The target is a bacterial protein containing a PTS EIIB type-2 domain, and the sequence shown may cover only that domain.

Target sequence: MIKKIMCFCGSGLGTSFVMEMNVKKALKNLGIEGVTVDHSTIDDVVQGAADLFICSADLLPNAEKAGKAIGLNNMVAVKEIQEKLKEVFEGEG

Its binding site includes a glycine-rich loop (Gly10 to Gly14), the largely hydrophobic helix face that follows (Thr15, Phe17, Val18, Met21), and a second stretch from Asn73 to Lys79. The binder is a helical minibinder of 85 residues.

Starting binder: SRRAIRRYIRLLRLLREDARQFMRQFRENVREIAELMEAGEEDEEEDIEQLEDALSAYRAFVEREARKYPRAWRRFLRDLRNGNN

In silico complex, binder last:
């Protein structure tokens, strides 16, 4: 059960903040409730820190060491994020 | 101290890399919307609004960081304006 999502890009700066905003929009568009979303730095990406990690695609191997993760090629728009979150939540059954 | 200066330099490099990443993706999204408009797609208002929100959020982040580190941030902006990487 995914209840906490952590977004990160390498630095934990403005791009991760934008990513978090768009993840929240994607969850709202999918009608998914009860999920907290935060943004952080790669240093905070450790096992147990979140149920799902969302990061830029180049950092996916780093996120996968900590747990379930998806990588994004376009963090500025909602479309890709929404599609990948839909697959993850539908796969949970 | 030398340790503090090293942290400052690393932060400036990270901010520069972060800004480049954001602008690269932002420009690509603008290009994609422009192509759809040229093809006669009329349903791009939501996509444009999303890009405007992203730019506004990124600008708000930059302005907030500039207030925390005014001396460092002024140097970063000066270097960026002069083409210094």
């Amino acid at each position: 059960m995914i209840k906490k999502i952590m977004c990160f890009c390498g630095s934990g700066l403005g791009t991760s903040f934008v990513m978090e905003m768009n993840v929240k929009k994607a969850l709202k568009n999918l009608g998914i409730e009860g999920v907290t979303v935060d943004h952080s730095t790669i240093d905070d990406v450790v096992q147990g820190a979140a149920d799902l990690f969302i990061c830029s695609a180049d950092l996916l191997p780093n996120a996968e060491k900590a747990g379930k993760a998806i990588g994004l090629n376009n963090m500025v728009a909602v479309k890709e994020i929404q599609e990948k979150l839909k697959e993850v939540f539908e796969g949970e059954g | 101290s030398r340790r503090a200066i090293r942290r400052y330099i690393r932060l400036l490099r990270l901010l520069r890399e972060d800004a480049r990443q954001f602008m690269r993706q932002f420009r690509e999204n603008v290009r994609e919307i422009a192509e759809l408009m040229e093809a006669g797609e009329e349903d791009e208002e939501e996509d444009i609004e999303q890009l405007e929100d992203a730019l506004s959020a990124y600008r708000a982040f930059v302005e907030r960081e500039a207030r925390k580190y005014p001396r460092a941030w002024r140097r970063f902006l000066r270097d960026l304006r002069n083409g210094n990487n």

All structures and binding effects here are computed, so experiments might show something different. Each mutant is compared with the working design, the best one so far. Residues below belong to the binder unless marked as the target's.

## Mutant 1: Tyr58Phe

What happens when Tyr58Phe removes a hydroxyl from helix 2?

Prediction: Binding is greatly reduced, and the start remains the working design. Tyr58 rests against target Gly14, Thr15 and Val18, whereas the mutant cannot be placed reliably on the target. The hydroxyl appears important, although no hydrogen bond to the target explains why.

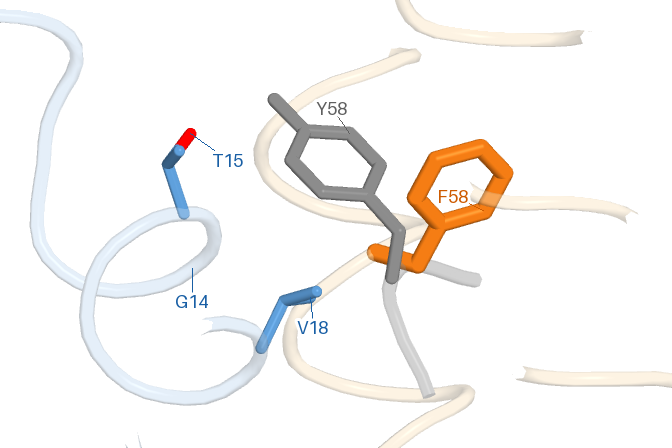
Tyr58Phe beside target Gly14, Thr15 and Val18, with the old side chain gray, the new one orange and target residues blue. Throughout, dashed lines are the polar contacts of just the one model drawn; a bond that most other predictions lack is treated as absent in the text.

## Mutant 2: Tyr58Leu

How does an aliphatic side chain, Tyr58Leu, fare here?

Prediction: This edit is expected to hurt badly and is dropped. Again, no dependable bound arrangement emerges. Since neither leucine nor phenylalanine substitutes for tyrosine, hydrophobicity alone seems insufficient.

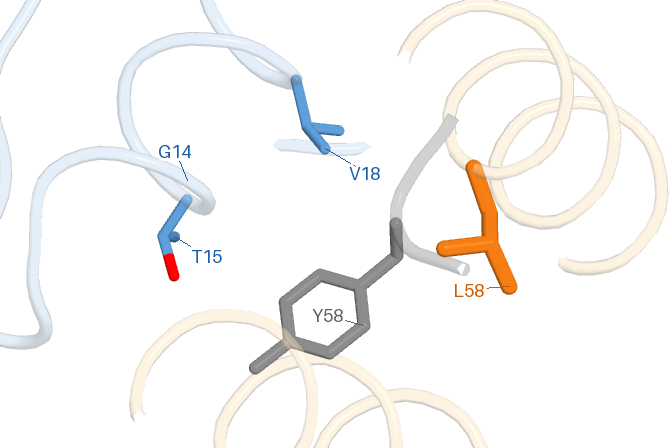
Tyr58Leu with target Gly14, Thr15 and Val18.

## Mutant 3: Leu14Thr

What does the smaller, more polar side chain of Leu14Thr do in helix 1?

Prediction: Binding is essentially unchanged, so Leu14 stays. Leucine touches target Ser11, while threonine touches target Leu13, and Asp18 stops packing against target Thr15. One loop contact may roughly replace another.

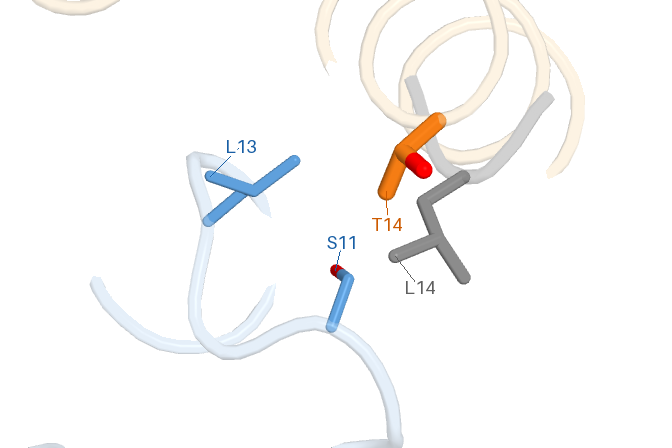
Leu14Thr near target Ser11 and Leu13.

## Mutant 4: Lys68Glu

What follows when Lys68Glu reverses a charge in helix 2?

Prediction: The edit is expected to help and joins the working design. Lysine has no lasting target contact, but glutamate lies against target Leu13. The binder shifts, bringing Leu14, Leu15 and Asp18 against target Gly10, Ser11 and Cys9, respectively. Asp18 gives up its contact with target Leu13 and hydrogen bonds to target Gly14 and Thr15. The benefit may come from this reseating, since Glu68 forms no salt bridge with the target.

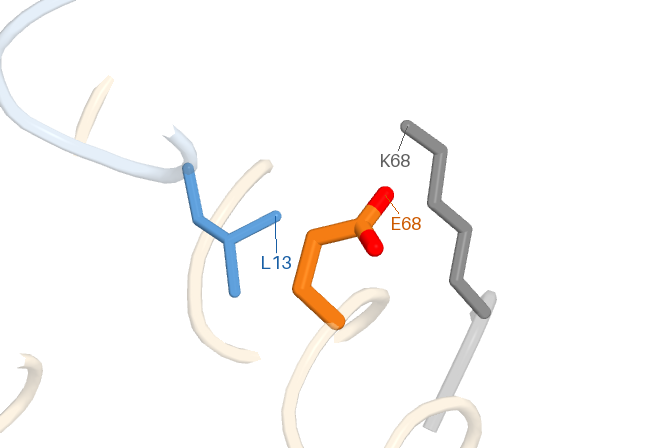
Lys68Glu beside target Leu13, with the old binder laid onto the new pose.

## Mutant 5: Arg64Asn

How does Arg64Asn, which puts a shorter, neutral residue in helix 2, affect binding?

Prediction: Little changes, and Arg64 is retained. Asparagine loses arginine's packing and hydrogen bond with target His39, but still touches target Phe17 and bonds to the backbone of target Leu13. Reaching the histidine thus looks dispensable.

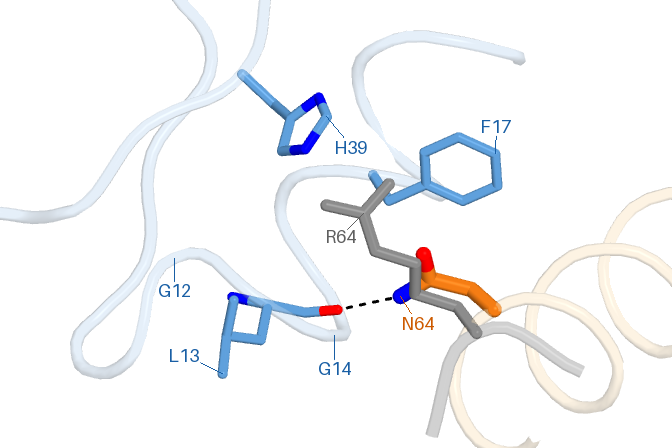
Arg64Asn with target Leu13, Phe17 and His39.

## Mutant 6: Asp18Thr

What is the effect of Asp18Thr, where helix 1 meets the target's glycine-rich loop?

Prediction: Binding is sharply reduced, so Asp18 stays. Aspartate contacts target Cys9 and Thr15 and hydrogen-bonds to the backbone and side chain of target Ser11. Threonine keeps only the packing against target Thr15. Such loops often cradle anions with their backbone NH groups, which could explain a preference for a carboxylate.

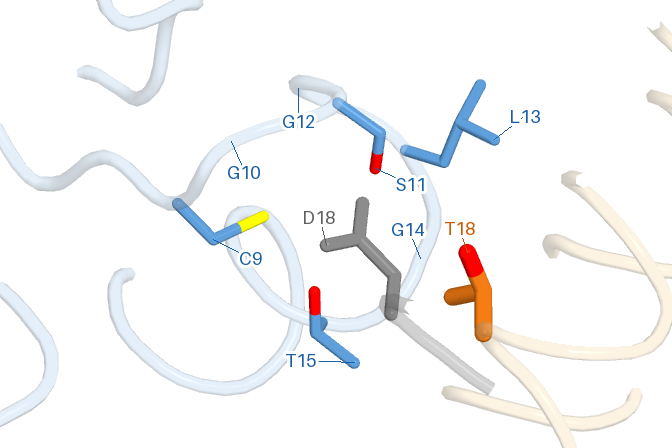
Asp18Thr against the target segment from Cys9 to Thr15.

## Mutant 7: Gln21His

Does it matter if Gln21His swaps an amide for a ring in helix 1?

Prediction: The swap is expected to hurt and is set aside. Both residues touch target Met75, but histidine lacks glutamine's hydrogen bonds to target Ser56 and Asp58. Asp18 also shifts its bonding from target Ser11 toward Gly14 and Thr15. The stiffer ring may fit this polar spot less well.

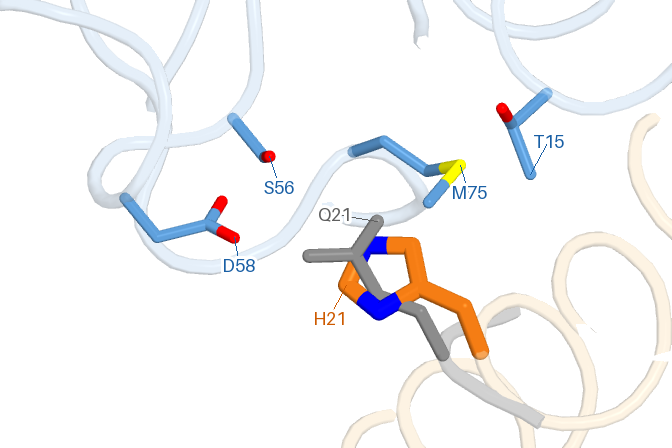
Gln21His among target Thr15, Ser56, Asp58 and Met75.

## Mutant 8: Phe61Tyr

What happens when Phe61Tyr adds a hydroxyl to helix 2?

Prediction: Binding is improved, and Tyr61 is carried forward. Either ring covers target Gly14, Thr15 and Val18, so the local contacts do not explain the gain. Elsewhere, Gln21, Asn29 and Arg64 gain packing, while Arg64 loses its bond to the target Leu13 backbone. Gln21 loses its bonds to target Ser56 and Asp58, suggesting that their loss alone does not explain the histidine result.

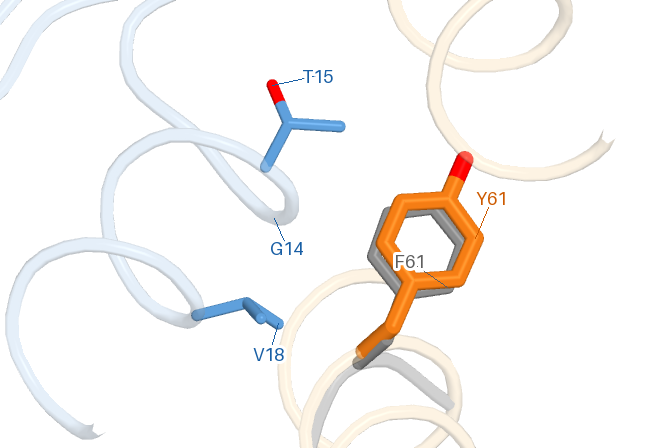
Phe61Tyr over target Gly14, Thr15 and Val18.

## Mutant 9: Tyr61Ser and Glu68Leu

How do Tyr61Ser and Glu68Leu act together in helix 2?

Prediction: The pair is expected to hurt, and neither edit is kept. Ser61 bonds to the backbone of target Gly14 and touches target Phe17, but the ring's packing is gone. Leu68 lacks glutamate's contact with target Leu13, and the binder moves. Either loss could be responsible.

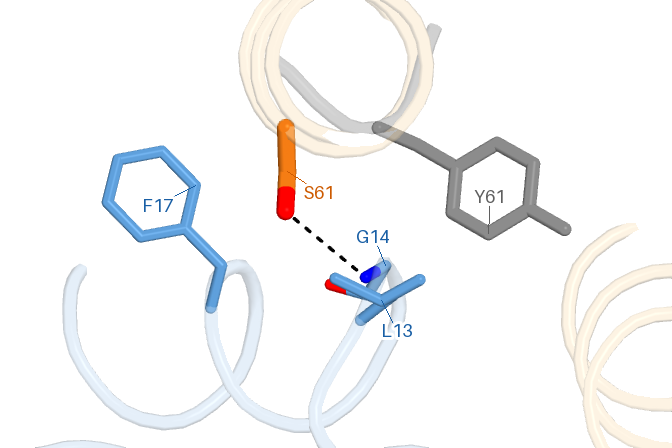
Tyr61Ser near target Leu13, Gly14 and Phe17, with the old binder laid onto the new pose.

## Mutant 10: Asn29Arg

What does Asn29Arg do by adding a positive charge to helix 1?

Prediction: Binding is reduced, leaving Asn29 in place. Asparagine sits against target Asn74 and Val76. Arginine reaches target Val76 and Ala77 but comes close to target Lys79. Repulsion between these like charges may contribute, as may a shift of the binder that costs contacts with target Gly10, Ser11 and Asp43.

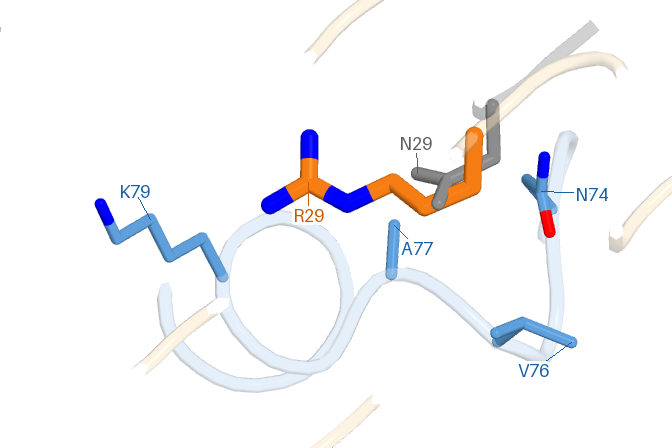
Asn29Arg with target Asn74, Val76, Ala77 and Lys79.

## Mutant 11: Ser56Glu and Glu65Met

What results from combining Ser56Glu and Glu65Met in helix 2?

Prediction: Together they are expected to help, and both enter the working design. Ser56 only grazes target Met21, whereas the longer glutamate packs against it. Met65 gives up glutamate's backbone hydrogen bond and packing with target Gly14 and merely brushes the loop, while Asp18 gains hydrogen bonds to target Thr15. Removing one carboxylate might let the other settle into the loop, but neither edit is tested alone.

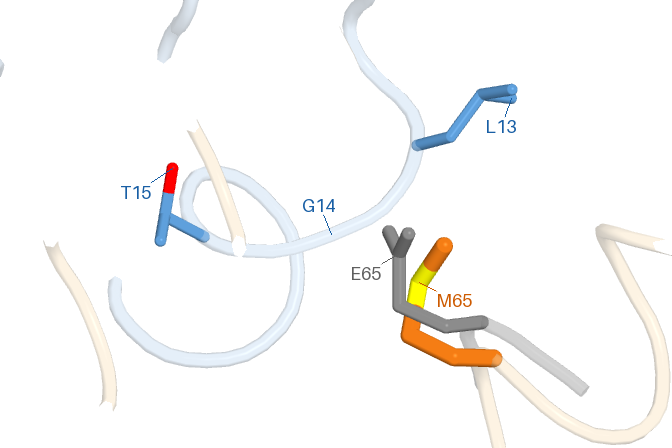
Glu65Met beside target Leu13, Gly14 and Thr15.

## Mutant 12: Phe22Asn

How does Phe22Asn, trading a ring for an amide in helix 1, turn out?

Prediction: A large reduction in binding follows, so Phe22 remains. Its ring lies against target Val18 and Val76. Asparagine instead hydrogen-bonds to target Thr15, and Gln25 and Asn29 gain bonds to target Asn74. These polar gains apparently cannot make up for uncovering the hydrophobic valines.

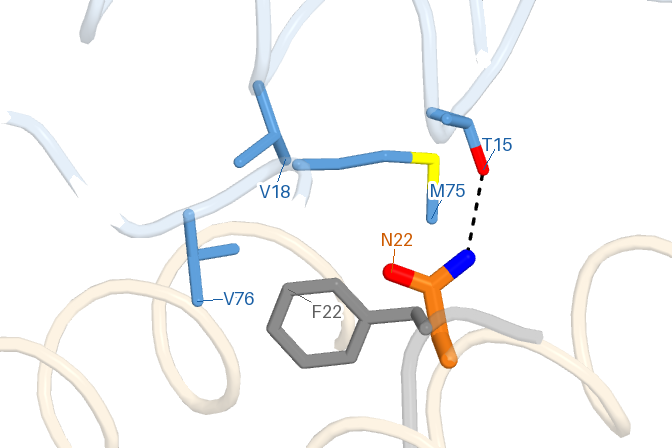
Phe22Asn among target Thr15, Val18, Met75 and Val76.

## Mutant 13: Glu42Asp

Does shortening an acid in a binder loop, Glu42Asp, make a difference?

Prediction: Binding stays about the same, and Glu42 is kept. Glutamate forms a salt bridge with target Lys79, while aspartate makes no persistent target contact. That bridge seems to add little, as is common for exposed charge pairs.

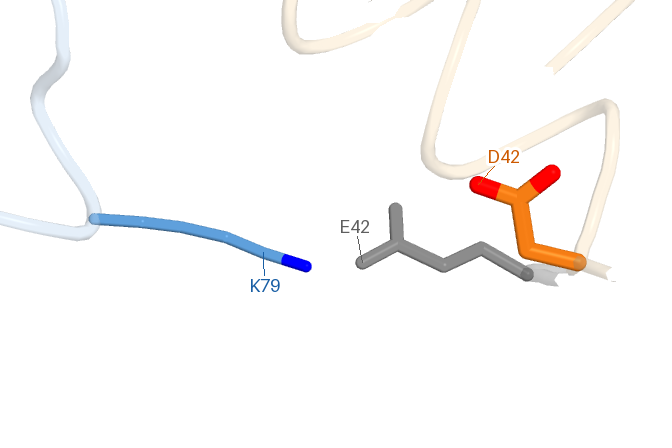
Glu42Asp and target Lys79.

## Mutant 14: Asp18Thr and Gln25Val

What happens when Asp18Thr and Gln25Val put branched side chains in helix 1?

Prediction: The combination is expected to hurt severely and is discarded. In the working design, Asp18 hydrogen-bonds to target Thr15, and Gln25 to target Asn74 and Met75. The mutant has no trustworthy pose to compare. Asp18Thr was already very costly alone, so the share due to Gln25Val is unknown.

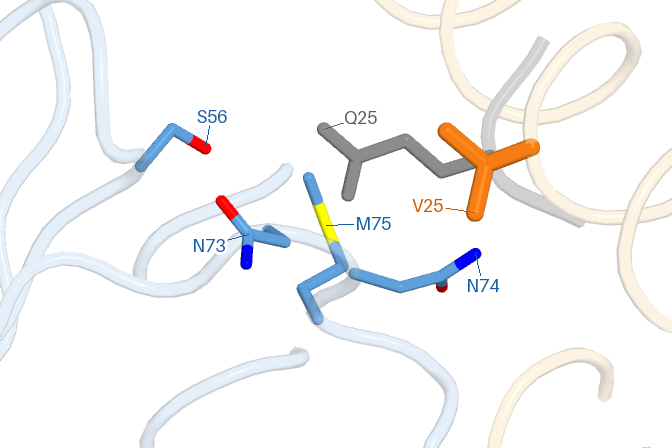
Gln25Val near target Ser56, Asn73, Asn74 and Met75, with the mutant laid onto the earlier design's pose.

## Mutant 15: Arg64Val

How does a small hydrophobic residue, Arg64Val, fare in helix 2?

Prediction: Binding is reduced, and Arg64 stays. Valine still touches target Phe17 but loses the hydrogen bonds to target His39 and the target Leu13 backbone. Asparagine kept that backbone bond and was tolerated in an earlier working design, so a polar donor may be preferred. Valine's branched shape could also matter.

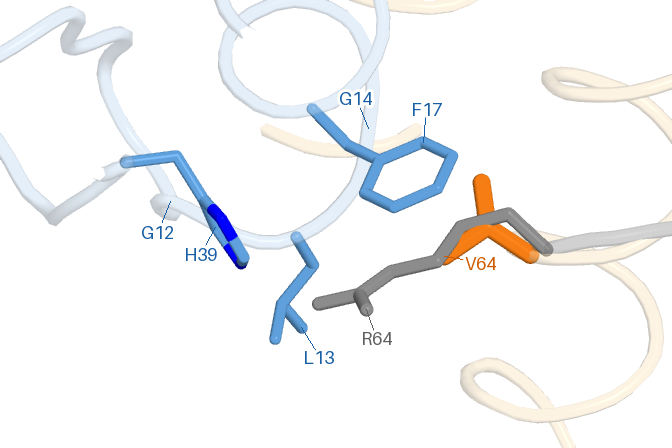
Arg64Val with target Leu13, Phe17 and His39.

## Mutant 16: Asn29Glu and Glu46Asp

What is the joint effect of Asn29Glu in helix 1 and Glu46Asp in helix 2?

Prediction: No clear change in binding is expected, and neither edit is adopted. Glu29 keeps asparagine's contact with target Val76 and adds target Ala77, while Asp46 loses a salt bridge to target Lys79. The edits may each be neutral, or they may cancel.

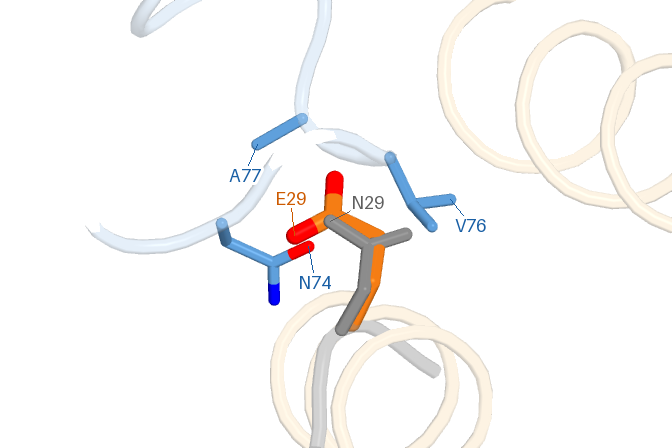
Asn29Glu beside target Asn74, Val76 and Ala77.

## The best design

Mutant 11 is the best overall. It carries Ser56Glu, Phe61Tyr, Glu65Met and Lys68Glu, its interface is modelled with confidence, and its predicted binding is greatly improved over the start.

Final binder: SRRAIRRYIRLLRLLREDARQFMRQFRENVREIAELMEAGEEDEEEDIEQLEDALEAYRAYVERMAREYPRAWRRFLRDLRNGNN

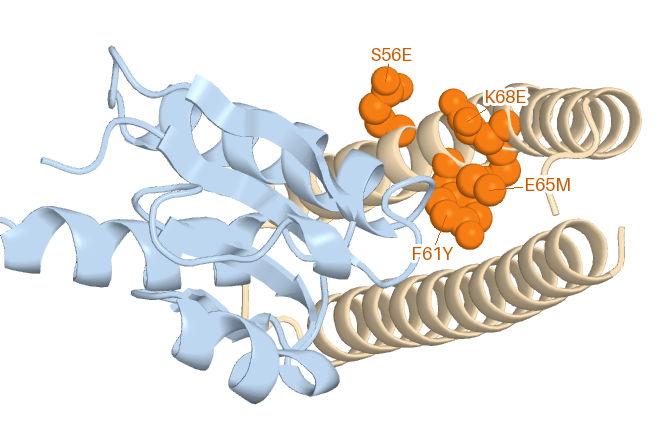
The whole final complex, with the target pale blue, the binder pale orange and side chains that differ from the start as orange spheres.

## What this target wants

On helix 1, the predictions favor a carboxylate at position 18 facing the target's glycine-rich loop, and a hydrophobic ring at 22 spanning target Val18 and Val76. Glutamine is preferred to histidine at 21. Gln25 bonds to the target backbone, though its own contribution is untested.

On helix 2, they favor tyrosine at 61 over target Gly14, Thr15 and Val18, a hydrogen-bond donor at 64, glutamate over lysine at 68, and Glu56 with Met65 as a pair. Tyrosine is strongly preferred at 58 in the starting design, although it is not among the final interface contacts.

Threonine at 14 and aspartate at 42 appear tolerable. The predictions argue against threonine at 18, a small polar residue at 22, phenylalanine or leucine at 58, valine at 64, and arginine at 29 near target Lys79.